Antibody substitutions at the interface with a Sphingobium STAS/SEC14 domain protein

The starting design was an antibody Fv that sat across a helix near the C-terminus of a STAS/SEC14 domain-containing protein from Sphingobium. All structures and binding outcomes here came from computation, with nothing measured.

Target: MDKFDIVTEPAYKLIRATLSGFFDGATVAQFGRAVQMASAGMGCQSGEHLLLVDTTRCALQAQDVVGAFQALITDSPLKSKRIAIVTGSSLSRMQVRRILVRDQAMMFDNAADAEQWVLTGTLGAQAA

Starting Fv: VH: DVQLQESGPGLVKPSQSLSLTCSVTGYSIAKGDLLNWIRQFPGNKLEWMGYILDKDIPVYNPSLKNRVSITRDTSKNQFFLKLNSVTAEDTARYYCTRYVRGPTYWGQGTLVTVSA VL: DIVMTQSQKFMSTSVGDRVSITCKASQNVSSDVAWYQQKPGQSPKLLIYSASKRHTGVPDRFTGSGSGTDFTLTINNMKSEDLADYFCQQKYSRPRTFGAGTKLELK

Numbering runs sequentially along each chain, and HC and LC mark the antibody's heavy and light chains. The HC loops covered the target's Ala111–Thr120 helix, the tail after it and Tyr12. The LC loops reached the helix, neighboring strands and the Arg57 loop. Each variant was compared with the parent sequence, meaning the best design up to that point.

HC Tyr99His/LC Asp32Trp ranked far worse. Tyr99 had hydrogen-bonded to target Asn110 and Asp113, and Asp32 to the backbone of target Ala111. No reliable pose emerged. Histidine's shorter reach or tryptophan's bulk could each have disturbed the start of the helix.

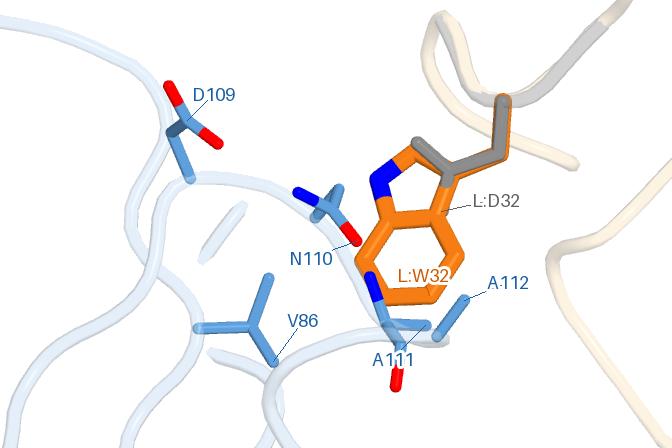
LC Asp32Trp overlaid on the parent pose near target Asn110 and Ala111, with the old side chain gray, the new one orange and target residues blue. In every panel, a dashed line is a polar contact in that particular model; the text goes by what most predictions agree on, which may be fewer bonds.

HC Asp54Phe/LC Tyr92Trp was strongly disfavored by the calculation. HC Asp54 had hydrogen-bonded to target Thr122, and Tyr92 to target Asp54 and Arg57. The variant could not be placed with confidence, perhaps because both replacements lacked the oxygens suited to those polar partners.

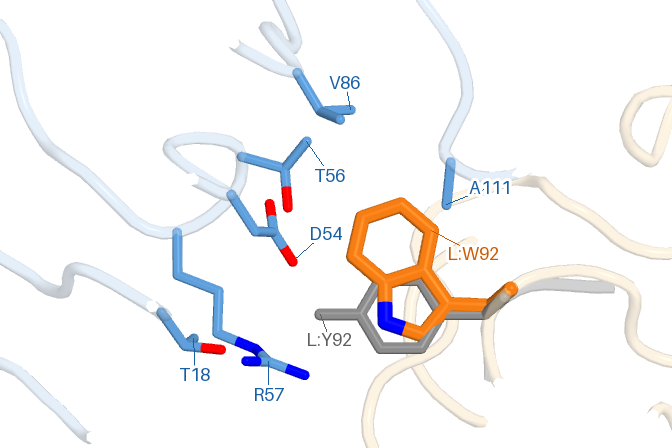
LC Tyr92Trp overlaid on the parent pose near target Asp54 and Arg57.

HC Leu34Asn/Val100Asn was predicted to strengthen binding. Position 34 only grazed target Gln116 before and after. Val100 had made no lasting contact, whereas Asn100 hydrogen-bonded to the target's Ala125 backbone, and HC Arg101 newly engaged Gly124 and Gln126. An amide suits the exposed backbone of a tail, though neither substitution was tested alone. Both entered the parent sequence.

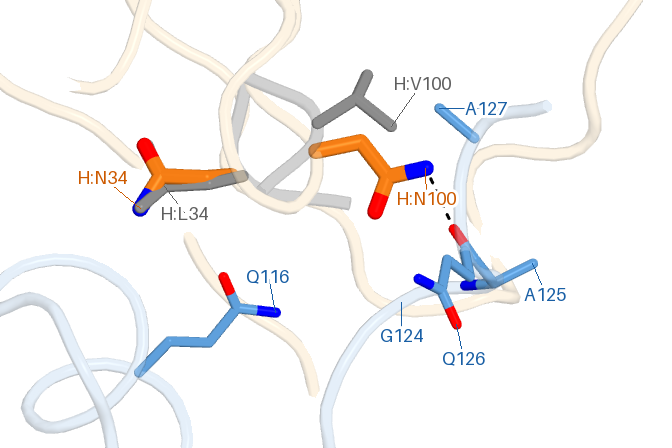
HC Leu34Asn/Val100Asn with target Gln116 and Gly124–Ala127.

With HC Tyr51Phe/LC Ser30Leu, the prediction came out far behind. Tyr51 had hydrogen-bonded to target Glu115, while Ser30 just brushed target Thr56. The new pose was uncertain. Phenylalanine lacks the bonding hydroxyl, and leucine brings a hydrocarbon to a polar patch, so either might have been responsible.

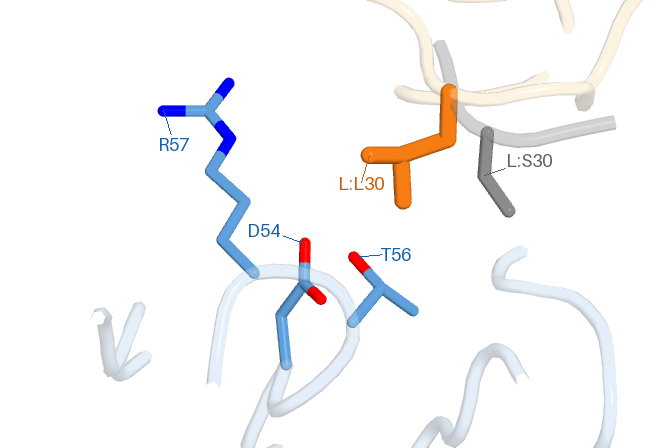
LC Ser30Leu beside target Asp54, Thr56 and Arg57.

HC Asp54Tyr/Ile57Thr was predicted to diminish binding greatly. Asp54 had rested on target Thr120 and bonded to Thr122, while Ile57 lay against target Tyr12. With no dependable pose, crowding by tyrosine and poorer ring packing by threonine both remained possible causes.

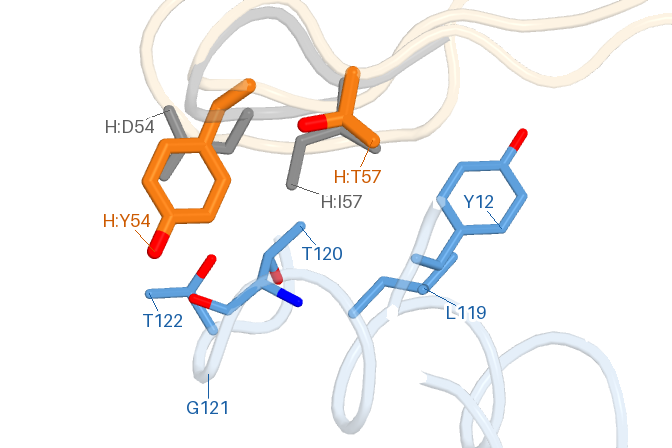
HC Asp54Tyr/Ile57Thr overlaid on the parent pose near target Tyr12, Thr120 and Thr122.

HC Asp54Tyr/Asn100Ile also ranked much worse, and its placement was unresolved. Isoleucine's side chain cannot reproduce the bond from Asn100 to the target's Ala125 backbone. Every variant with an aromatic at HC 54 fared badly, suggesting a poor fit by target Thr122, but each carried a second substitution.

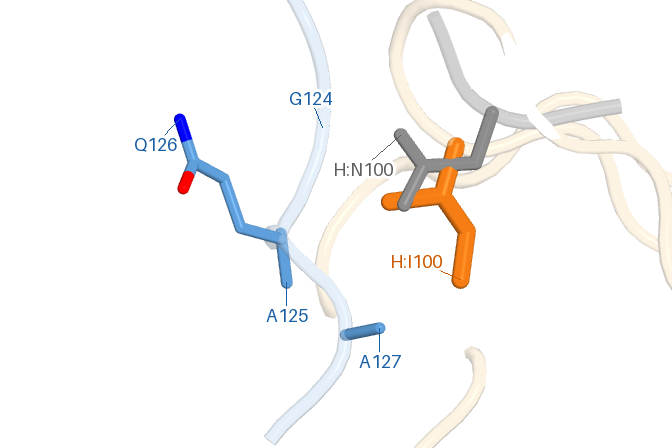
HC Asn100Ile beside target Gly124–Ala127.

LC Tyr92Ser was predicted to weaken binding sharply. Tyrosine had both packed against and hydrogen-bonded to target Asp54, but serine only skimmed Ala111. HC Ile57 also lost its contact with target Tyr12. A hydroxyl alone was apparently insufficient without the ring to extend it and fill the space.

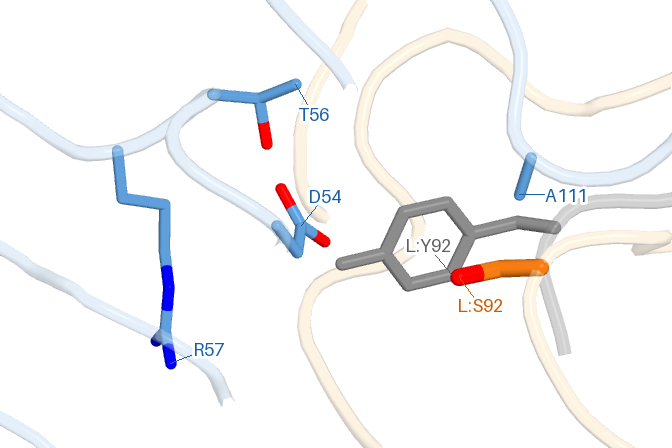
LC Tyr92Ser with target Asp54 and Ala111.

The calculation heavily disfavored HC Leu53Arg/Tyr105Gln. Leu53 had nestled against target Gln116, Leu119 and Thr120, whereas Tyr105 hardly reached Ala127. No trustworthy complex was obtained. A long, charged side chain in leucine's packing site seemed the likelier problem, though it was not isolated.

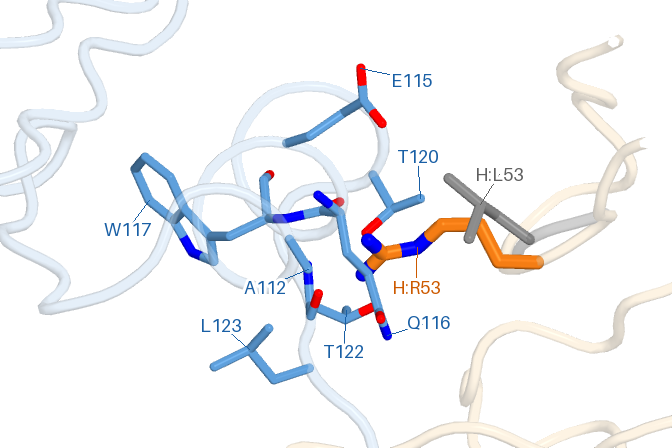
HC Leu53Arg overlaid on the parent pose near target Gln116 and Thr120.

HC Tyr99Phe/LC Asp32Arg came out far behind in the prediction, without a settled pose. Tyr99 had packed on target Ala112 and bonded to Asp113, and phenylalanine kept only the ring. Asp32 had bonded to the target's Ala111 backbone at the helix N-terminus, where exposed NH groups generally suit a carboxylate better than arginine.

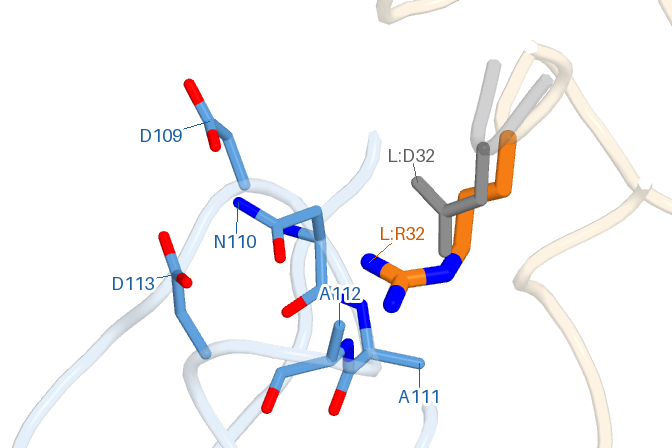
LC Asp32Arg overlaid on the parent pose near target Asp109–Asp113.

HC Asp33Ser/Leu53His ranked far below the parent sequence. Asp33 had only lightly touched target Gln116, Gly124 and Ala125, while Leu53 packed on the helix. The variant's orientation was unclear, but a flat, polar histidine may have been a poor match for target Leu119.

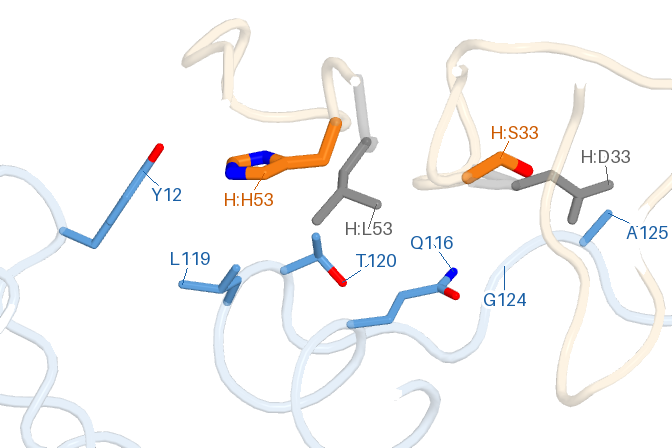
HC Asp33Ser/Leu53His with target Gln116, Leu119, Thr120 and Ala125.

For HC Leu53Met/LC Asn28Thr, binding was predicted to weaken greatly. Methionine is hydrophobic like leucine, and Asn28 had bonded to target Arg57 through its backbone, which threonine retains. The old contacts therefore did not readily explain why no convincing pose was found. Leucine's branched shape may have mattered.

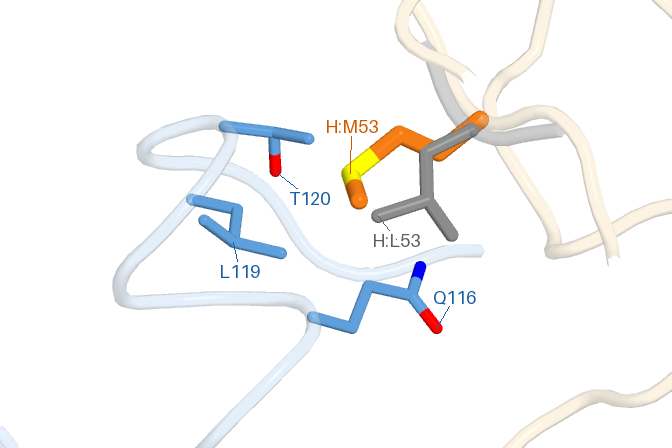
HC Leu53Met overlaid on the parent pose near target Gln116, Leu119 and Thr120.

HC Arg101Lys was disfavored by the calculation. Arginine had lain against target Leu123 and Gln126 and bonded to the Gly124 backbone. Lysine instead formed a salt bridge with target Asp113, while HC Tyr99 lost its contacts with Ala112 and Asp113. Keeping the charge apparently did not replace the broad guanidinium group's hold on the tail.

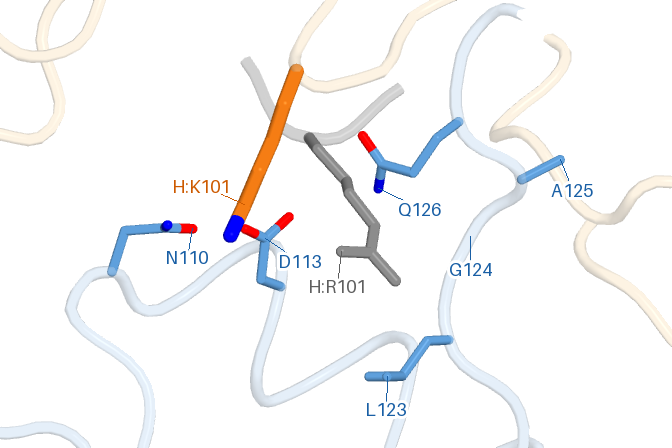
HC Arg101Lys with target Asp113 and Leu123–Gln126.

LC Arg94Gln was predicted to diminish binding severely, and the model could not settle on a pose. Arg94 had formed salt bridges with target Glu9 and Glu115. Neutral glutamine would relieve repulsion from nearby target Arg16, but losing both ion pairs probably cost much more.

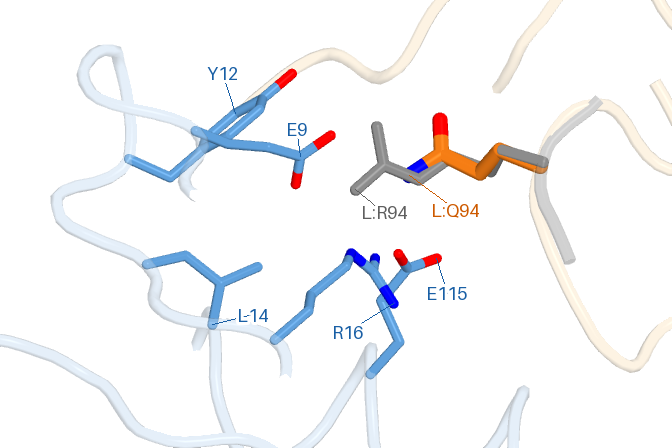
LC Arg94Gln overlaid on the parent pose near target Glu9, Arg16 and Glu115.

HC Tyr27Ile/LC Ser30Asn came out ahead in the prediction. Tyr27 had lacked a persistent contact, but Ile27 packed on target Ala127. Where Ser30 had only brushed target Thr56, Asn30 packed against it and hydrogen-bonded to both Thr56 and Asp54. HC Lys31, Gly32 and Arg98 gained bonds to the tail's backbone, while LC Asn28 lost its bond to target Arg57. Both substitutions were carried forward.

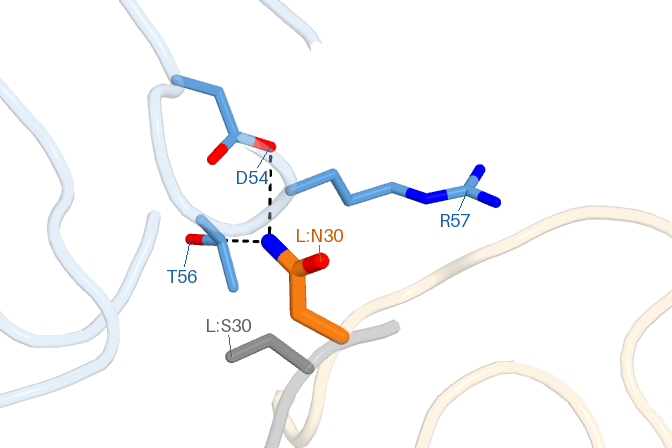
LC Ser30Asn beside target Asp54, Thr56 and Arg57.

HC Pro58Ala was predicted to boost binding and joined the parent sequence. Both residues made the same backbone hydrogen bond to target Tyr12, so the direct contact did not explain the gain. Neighboring HC Ile57 began packing on target Leu119, perhaps because removing the proline ring let the loop adjust.

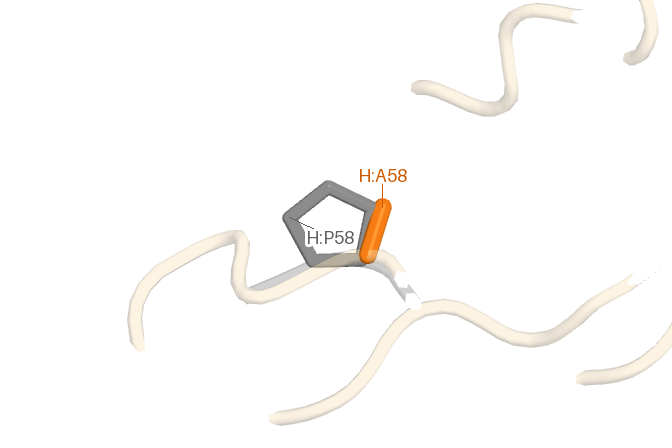
HC Pro58Ala, with no target residue near enough to be drawn.

LC Asn30Ser, a reversion, ranked worse. The hydrogen bonds to target Asp54 and Thr56 gave way to a faint touch on Thr56. LC Asn28 regained its bond to target Arg57, but HC Gly32 lost its bond to Gly124. This isolated a contribution from Asn30, probably through its longer reach and an amide that both donates and accepts hydrogen bonds.

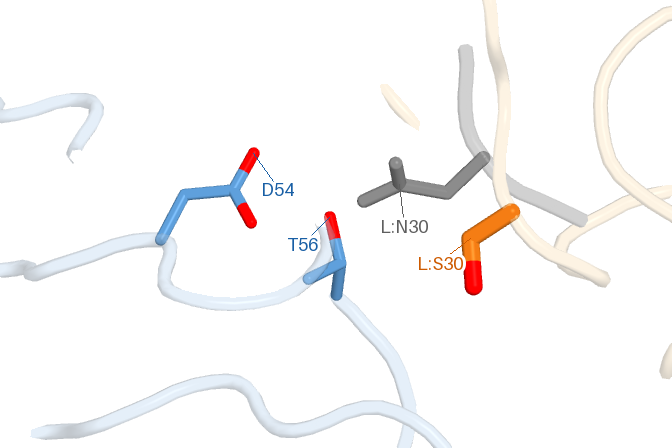
LC Asn30Ser beside target Asp54 and Thr56.

HC Arg101Val/LC Tyr92Phe was strongly disfavored by the calculation. Valine kept none of arginine's packing or bonds to the target's Leu123 and Gly124 backbone. Phenylalanine lost tyrosine's bonds to target Asp54 and Arg16 and only grazed Asp54 and Ala111. HC Ile57 gained contact with target Thr120, but this apparently could not offset losses at two sites.

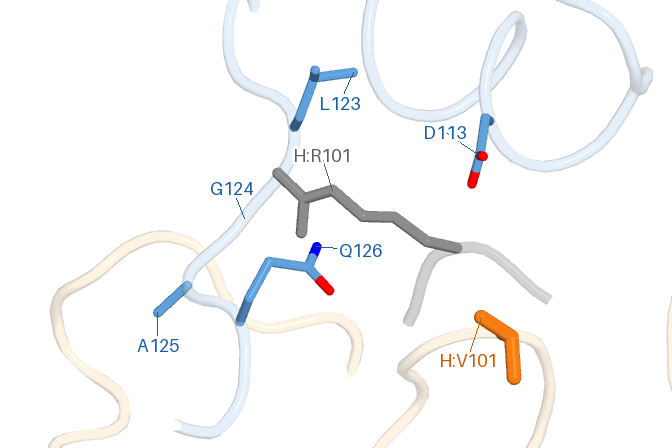
HC Arg101Val with target Asp113 and Leu123–Gln126.

The best design overall carried HC Tyr27Ile/Leu34Asn/Pro58Ala/Val100Asn and LC Ser30Asn. It ranked far better than the start, and its interface was predicted with confidence. In that model HC Asn34 hydrogen-bonded to target Gln116, and HC Ile27 lay against Ala125 and Gln126.

Final Fv: VH: DVQLQESGPGLVKPSQSLSLTCSVTGISIAKGDNLNWIRQFPGNKLEWMGYILDKDIAVYNPSLKNRVSITRDTSKNQFFLKLNSVTAEDTARYYCTRYNRGPTYWGQGTLVTVSA VL: DIVMTQSQKFMSTSVGDRVSITCKASQNVNSDVAWYQQKPGQSPKLLIYSASKRHTGVPDRFTGSGSGTDFTLTINNMKSEDLADYFCQQKYSRPRTFGAGTKLELK

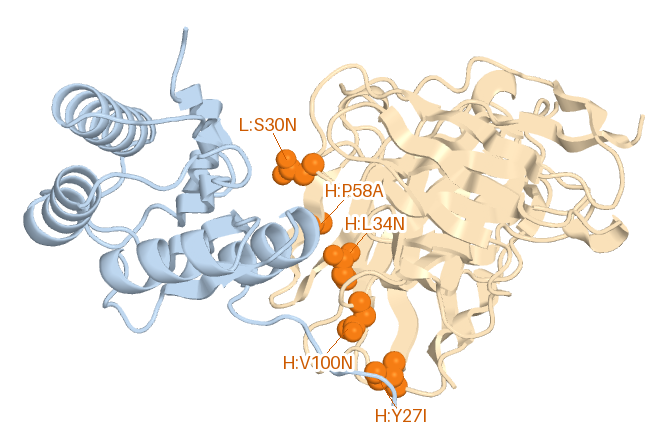
The final complex, with the target pale blue, the antibody pale orange and side chains differing from the start as orange spheres.

For this target, the predictions favored side chains that hydrogen-bond to the tail's backbone, namely HC Arg98, Asn100 and Arg101, with HC Ile27 packing alongside. They also favored positive charge facing target Glu9 and Glu115, supplied by LC Arg94 with Arg96 joining at Glu115. Around target Asp54 and Thr56 they preferred polar groups with enough reach, LC Tyr92 and Asn30. Alanine was preferred over proline at HC 58.

The favored designs also kept aliphatic HC Leu53 and Ile57 against target Leu119 and Tyr12, the hydroxyls of HC Tyr51 and Tyr99 toward the helix's acidic residues, and small acids at HC 54 and LC 32, although these were only tested in pairs. The clearest things to avoid, by the calculations, were neutralizing LC Arg94, shortening LC Tyr92 or Asn30, and treating lysine as equivalent to HC Arg101.